Mutating a nanobody against RecX

The target is the regulatory protein RecX from an Omnitrophica bacterium.

Target sequence: MSAKTEQLDPLVRAKTIVFRMLNIRPRSEQEIRDRLRLKNLSAGDVDRTVQYFKELELVNDREFARQWISSRLRKPLGPHRIRLELRRKGIAEDLIETELPAQLSTCPEIDTIKELICRREHRYEDLAPDKRRRRLMDYLQRRGFSLPQIIKAMNDHDC

Starting nanobody, numbered sequentially along its chain: QVQLQESGGGLVQAGGSLRLSCAASGYGDSIDFMGWYRQAPGKEREFVAAIFNPPTIRYADSVKGRFTISRDNAKNTVYLQMNSLKPEDTAVYYCAAFDISPDFLDYWGQGTQVTVSS

Predicted structure:
């Protein structure tokens, strides 16, 4: 009993779970906490484990947000959808509103929208111009792009 | 029991390059990642870069694009290639290794000094 209990130390289990998660991709603090809770670790063991990885900066919500934003902008997805995804990951609102605008300044939303219009408009080439415009706007809005930027991109000469 | 030995530190002018090495000895199968940390005088230790097994790589924002961490295929050796060095990179650089154990035990090297002159 005692030898098996020592081999199954809850903190060893917690570290194993978190290292496996981090080995796949960066994680938010909330993702780590949710996973450990689902694995029936005590609140005290969850807190100790999370603090351990945070002190080592292996769990860092700012770095997570930076990497998530960069990845999602290249899919591409618009800022509205990226904000929703970050909120679901438990990223603080002030952190979102710092990191997302910083990356948009070097990866302008309007340029992304223009590229999507050019690649997508062939799907609507047999529609009247009014219908084509609405279908493109609906598509871009669903991907999370802002309506003012969509309108601006569509009013510029494209392709 | 893991022992870590850093090498490759020194004095370099701003804009220059250095390559740090960290050789692990006494390593068993239990090390889950290796990384680099640094500490400037009067400051707290900060994370620089880490490489996991299998390899996933992480960098601190302050070094991304300038530093590259890598691992020797045949050796228990991790490297940190530091390019475009700045005076704020001046610090003692520590190699660290972490394993799965019942305690939160960490393995740290003795550190190697990196000094970047302006």
């Amino acid at each position: 009993m005692s030898a098996k209990t020592e081999q199954l130390d809850p903190l060893v289990r917690a570290k194993t779970i978190v290292f496996r998660m981090l080995n796949i991709r960066p994680r938010s603090e909330q993702e780590i906490r949710d996973r450990l809770r689902l694995k029936n670790l005590s609140a005290g063991d969850v807190d100790r484990t999370v603090q351990y990885f945070k002190e080592l900066e292996l769990v860092n919500d700012r770095e997570f947000a930076r990497q998530w934003i960069s990845s999602r902008l290249r899919k591409p997805l618009g800022p509205h959808r990226i904000r929703l995804e970050l909120r679901r990951k438990g990223i603080a609102e002030d952190l979102i509103e710092t990191e997302l605008p910083a990356q948009l300044s070097t990866c302008p939303e309007i340029d992304t929208i223009k590229e999507l219009i050019c690649r997508r408009e062939h799907r609507y080439e047999d529609l009247a111009p009014d219908k084509r415009r609405r279908r493109l706007m609906d598509y871009l809005q669903r991907r999370g792009f802002s309506l003012p930027q969509i309108i601006k991109a569509m009013n510029d000469h494209d392709c | 029991q893991v022992q870590l030995q850093e090498s490759g530190g020194g004095l370099v002018q701003a804009g220059g390059s250095l390559r740090l090495s960290c050789a692990a000895s006494g390593y068993g199968d239990s090390i889950d990642f290796m990384g680099w940390y640094r500490q400037a005088p009067g400051k707290e230790r900060e994370f620089v870069a880490a490489i996991f097994n299998p390899p996933t790589i992480r960098y601190a924002d302050s070094v991304k694009g300038r530093f590259t961490i890598s691992r020797d295929n045949a050796k228990n050796t991790v490297y940190l290639q530091m390019n475009s060095l700045k005076p704020e990179d001046t610090a003692v650089y520590y190699c660290a290794a972490f394993d799965i154990s019942p305690d939160f035990l960490d393995y740290w090297g003795q550190g190697t000094q990196v000094t970047v002159s302006s």

The structures and changes in binding described here all come from computation, and none is a measurement.

We begin with F98Y, in the nanobody's CDR3. F98 rests against F19 and L56, two hydrophobic residues on the target's helices. The mutant is predicted to bind more weakly, and its position on the target is uncertain. Tyrosine adds only a hydroxyl, so this spot may lack either the room or a partner for a polar tip.

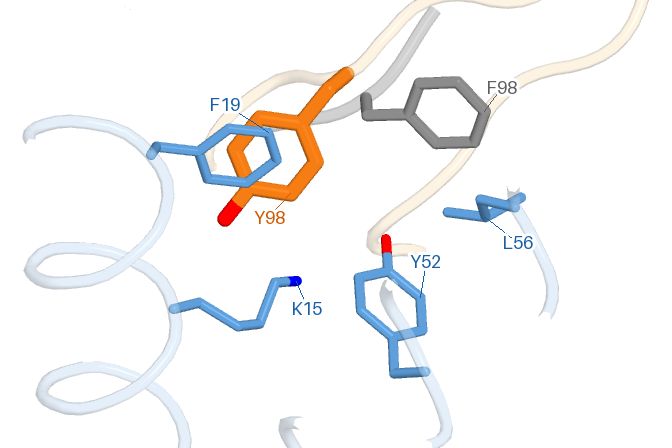
F98Y laid onto the earlier pose, with the old side chain in gray, the new one in orange and target K15, F19, Y52 and L56 in blue. In every panel, a dashed line is a polar contact in that particular model; the text follows the consensus of the predictions, so the two can differ.

Further along CDR3 comes P102Y. The proline only grazes the target's D9 and V12. The result is a predicted loss, with no dependable model of the complex. Such faint contacts explain little, though a large ring may be hard to accommodate here.

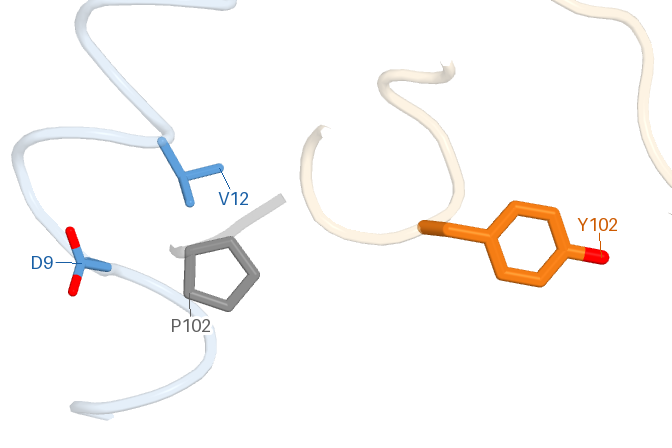
P102Y laid onto the earlier pose, with target D9 and V12.

P102I replaces the same lightly touching proline with a branched aliphatic residue. Predicted binding is about the same, and I102 makes no lasting contact with the target. Proline itself therefore seems dispensable, which points to something about tyrosine as the earlier problem. The working design is still the starting sequence.

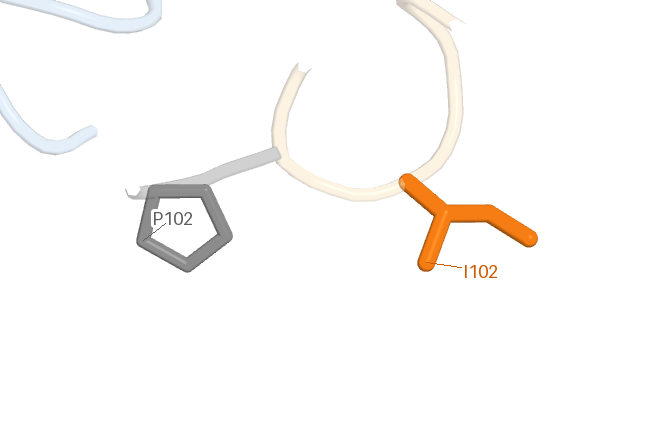
P102I, with the old binder laid onto the new pose and no target residue near enough to draw.

In CDR1 we try F33E, where the phenylalanine lies against the target's F19 and L58. This design underperforms in silico and cannot be placed reliably. A carboxylate is costly to take out of water, and these two oily neighbors would offer it nothing in return.

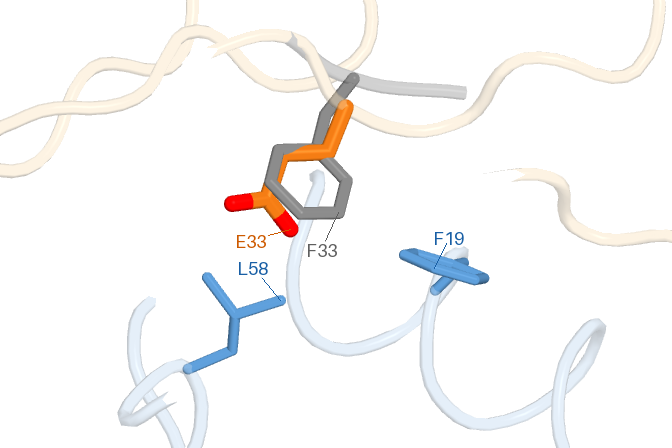
F33E laid onto the earlier pose, with target F19 and L58.

T56V takes us to CDR2, where the threonine hydrogen-bonds to the backbone of the target's N23. Predicted binding hardly moves. Valine, similar in shape but without a hydroxyl, simply leans on N23, and the backbone hydrogen bond from the nanobody's N53 to that residue also disappears. These bonds appear to be replaceable, but the mutation earns no place in the working design.

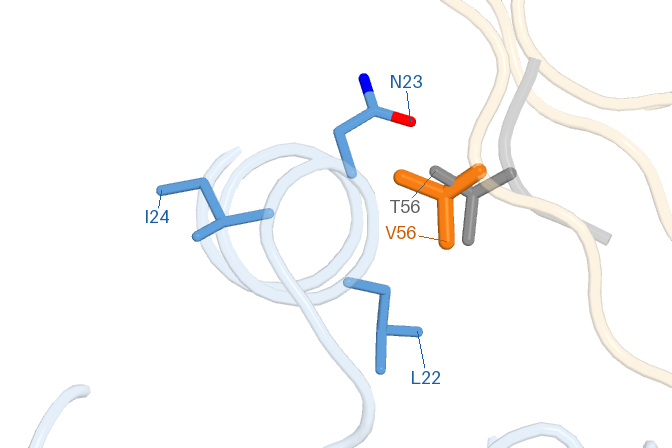
T56V, with target L22, N23 and I24.

With F33L we return to the ring that touches the target's F19 and L58. The outcome is a tie in silico, and the working design keeps F33. Leucine reaches both of the same partners, although the nanobody's N53 again loses its bond to target N23. Set beside the glutamate, this suggests that position 33 needs hydrophobic character more than an aromatic ring.

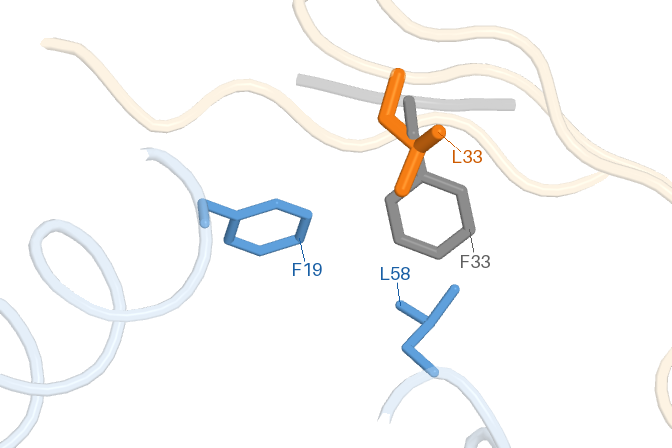
F33L, with target F19 and L58.

Next is I100Q, in CDR3, at an isoleucine that sits against the target's F19. The mutation is predicted to weaken binding, and no trustworthy arrangement of the pair emerges. An amide needs hydrogen-bond partners, so it is probably a poor substitute for hydrocarbon beside a phenyl ring.

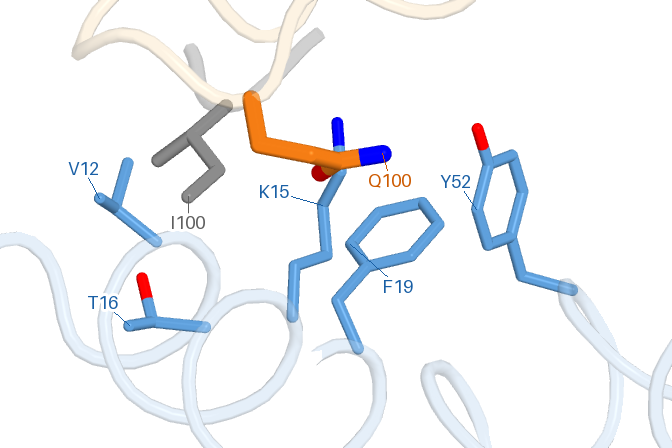
I100Q laid onto the earlier pose, with target V12, K15, T16, F19 and Y52.

F98N puts a small amide in place of the ring that meets the target's F19 and L56. We get a predicted loss, with the binding geometry left unresolved. Asparagine is smaller than phenylalanine and tyrosine is larger, yet both bring a polar group, which may be what this patch rejects.

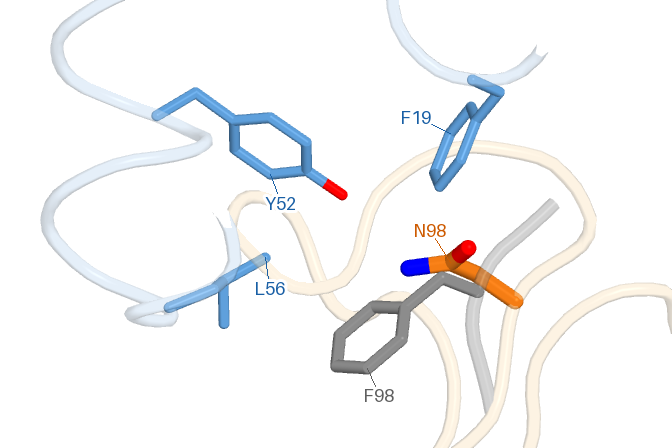
F98N laid onto the earlier pose, with target F19, Y52 and L56.

Back in CDR2, F52L changes a phenylalanine that contacts the target's F19 and L22. The design is predicted to bind more weakly, and its docking is uncertain. The swap that position 33 tolerates is costly here, perhaps because spanning these two residues takes the reach and flat face of a ring.

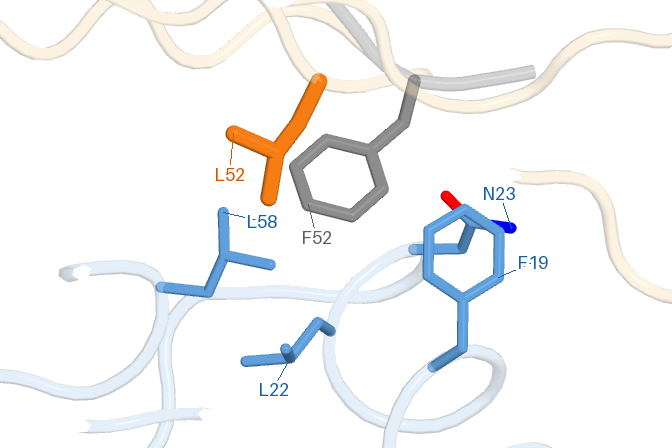
F52L, with target F19, L22, N23 and L58.

T56Y puts a much larger residue at the threonine that bonds to the backbone of target N23. There is no clear change in predicted binding, so T56 stays. The tyrosine hydrogen-bonds to the backbone of target L22 and lies along R25 and P26 in the adjoining loop. The nanobody's R58 gains a bond to the backbone of target E57 and a contact with E63, while its K64 comes near the like-charged target R66. That repulsion may offset the additions; in any case, new contacts need not mean tighter predicted binding.

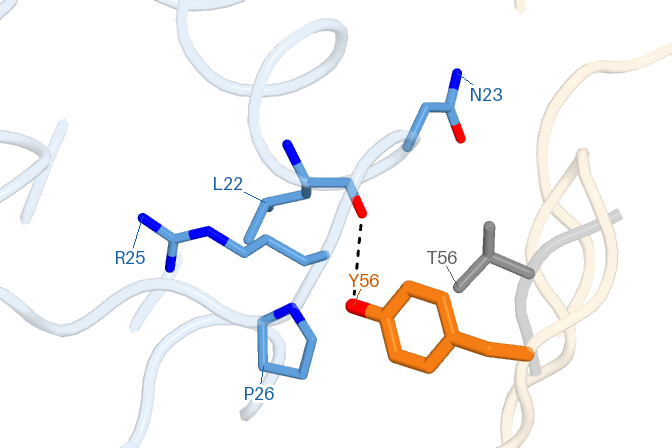
T56Y, with target L22, N23, R25 and P26.

F52S removes the ring from its place against the target's F19 and L22, leaving a small polar side chain. This one underperforms in silico, without a convincing bound structure. Since leucine also falls short, the likeliest reading is that position 52 needs a broad hydrophobic surface.

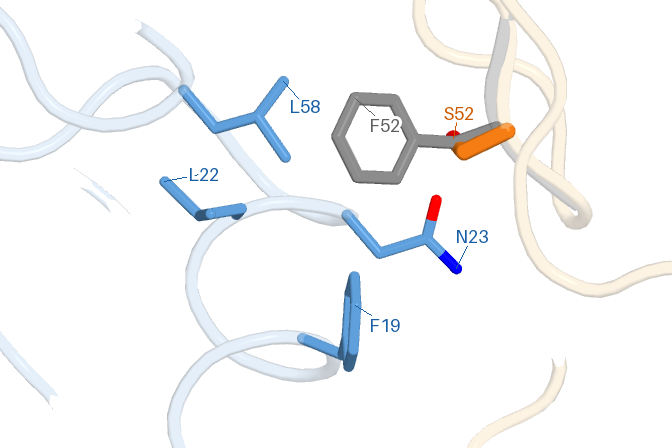
F52S laid onto the earlier pose, with target F19, L22, N23 and L58.

Now consider F104L, in CDR3. The phenylalanine lies against the target's L11 and K15, a lysine whose long carbon chain can support a ring. Binding is predicted to weaken, and the model no longer settles on a clear placement. Leucine may be too short to cover this stretch of helix.

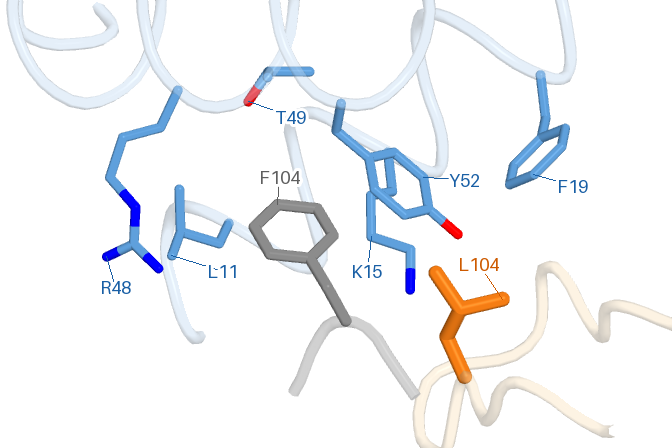
F104L laid onto the earlier pose, with target L11, K15, F19, R48, T49 and Y52.

R58S shortens a CDR2 arginine that hydrogen-bonds to the backbone of target L22 and rests on P26. A predicted loss follows, and the complex is too uncertain to read contacts from. Serine can form hydrogen bonds, but it presumably cannot reach that backbone or cover the proline.

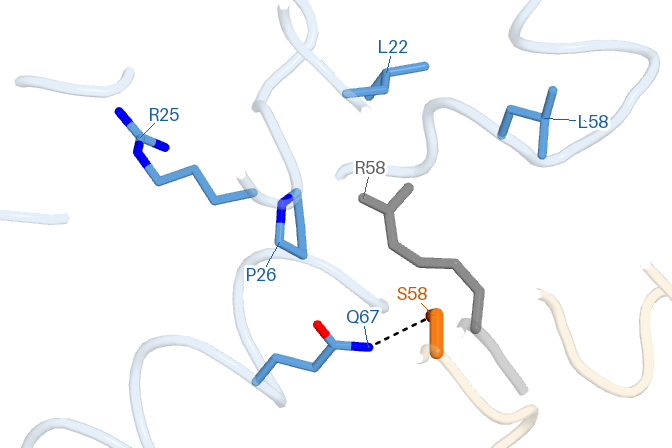
R58S, with target L22, R25, P26, L58 and Q67.

D99V alters a CDR3 aspartate that only brushes the target's K15. The mutant is predicted to bind more tightly and becomes the working design. V99 has no consistent contact with the target, so contacts do not explain the result. Removing a charge from among hydrophobic residues, or changing the loop's preferred shape, might help its neighbors settle.

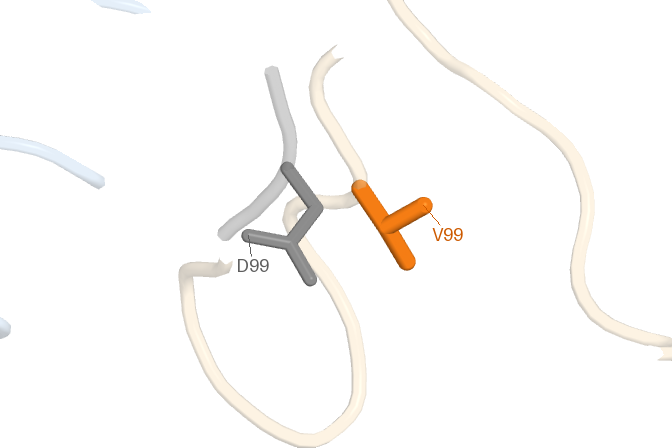
D99V, with the old binder laid onto the new pose and no target residue near enough to draw.

On that background we make I100V. The isoleucine now touches the target's T16 as well as F19. This design outperforms the working design in silico, and we carry D99V/I100V forward. Valine keeps the contact with F19 and meets target R20, while the nanobody's F104 gains both a contact and a backbone hydrogen bond with T16. Trimming one carbon may let the loop sit more snugly while preserving the nonpolar character that glutamine lacks.

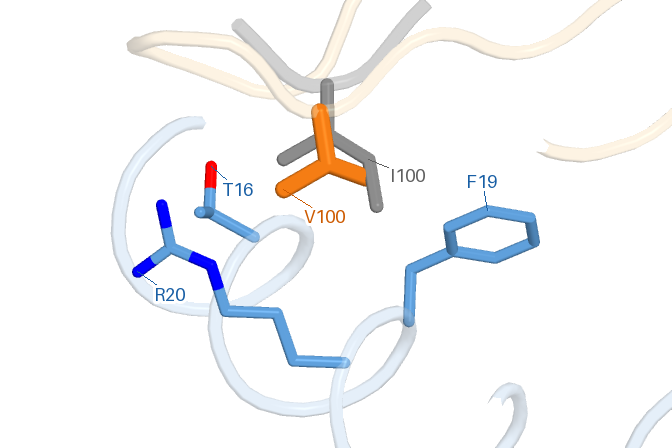
I100V, with target T16, F19 and R20.

F104Y adds a hydroxyl to a ring that now contacts the target's K15, T16, F19 and Y52, with its backbone bonded to T16. The design is predicted to bind more weakly, so F104 stays. Tyrosine keeps K15, F19 and Y52 and hydrogen-bonds to the last of these, but gives up T16. Elsewhere the nanobody's D103 leaves target V12, and its F52 regains target L22. The new bond may pull the loop out of its preferred seat; together with the leucine result, this suggests a close fit for phenylalanine.

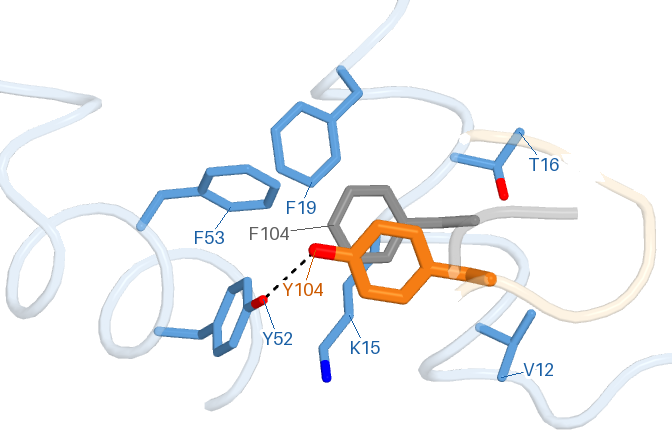
F104Y, with target V12, K15, T16, F19, Y52 and F53.

We now try F98Y in the D99V/I100V working design, where F98 touches the target's F19, L56 and L58. The predicted loss is large, and once more the nanobody has no reliable placement. Seeing a loss in both backgrounds supports the idea that a hydroxyl does not suit this hydrophobic patch.

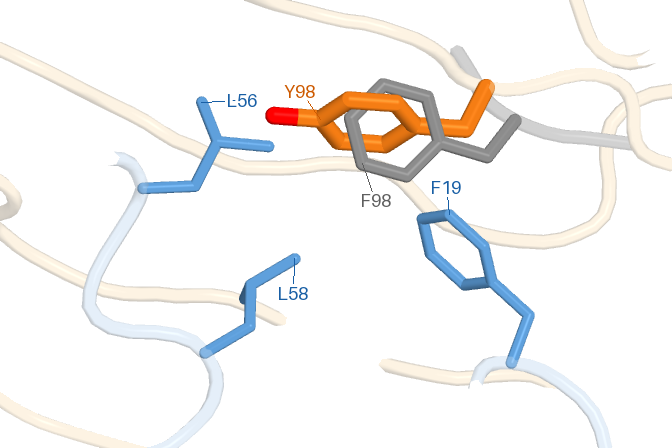
F98Y, with target F19, L56 and L58.

F98L replaces that same ring, against target F19, L56 and L58, with a smaller aliphatic side chain. The mutation is predicted to strengthen binding by a wide margin, and it is kept. L98 holds on to F19 and L56 but no longer reaches L58. The nanobody's framework residue F47 now contacts target L58 and makes a backbone hydrogen bond with E57, and its F52 meets target L22. Meanwhile, the nanobody's D103 loses target V12, its F104 loses the bond to T16, and its D106 loses a bond to Y52. Leucine plausibly lets the surfaces fit together better without introducing the polarity of asparagine or tyrosine.

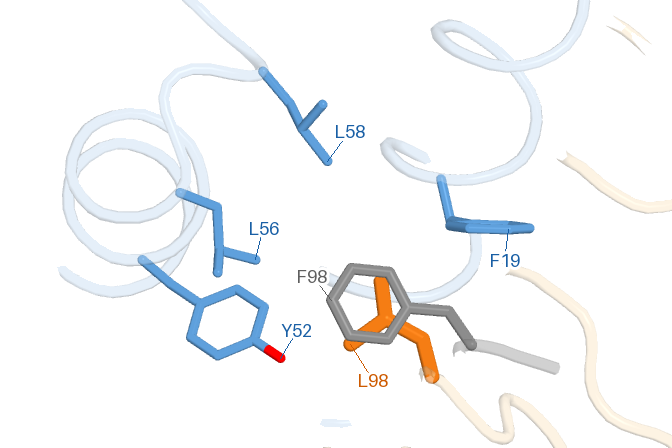
F98L, with target F19, Y52, L56 and L58.

The best design overall is F98L/D99V/I100V. It is predicted to bind far more tightly than the starting nanobody, and its interface is modelled with confidence.

Final sequence: QVQLQESGGGLVQAGGSLRLSCAASGYGDSIDFMGWYRQAPGKEREFVAAIFNPPTIRYADSVKGRFTISRDNAKNTVYLQMNSLKPEDTAVYYCAALVVSPDFLDYWGQGTQVTVSS

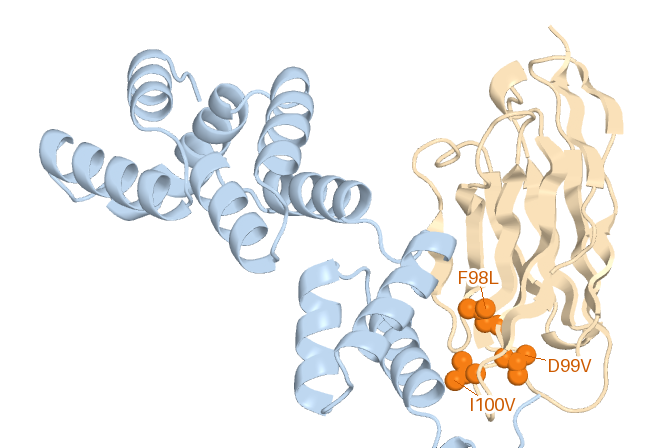
The final complex, with the target in pale blue, the nanobody in pale orange and the mutated side chains as orange spheres.

So what does this target want? The predictions favor a hydrophobic cover over its F19 and the nearby L22, L56 and L58, supplied mainly by nanobody positions 33, 52, 98, 100 and 104. Size matters differently at each. Phenylalanine is the best residue tried at 52 and 104, phenylalanine or leucine serves at 33, and the smaller leucine and valine are preferred at 98 and 100. Valine is also favored over aspartate at 99, for reasons the contacts leave open.

Around this core, the predictions favor keeping the nanobody's long R58 against target L22 and P26. In the final model, framework residues Y37, F47 and W108 meet the target's L56 to L58 stretch, and framework D61 forms a salt bridge with target R66, though none of these is tested by mutation. Position 56 accepts threonine, valine or tyrosine about equally. What the predictions advise against is added polarity or charge in the core, even a single hydroxyl at 98 or 104, along with shrinking 52, 58 or 104 or placing tyrosine at 102.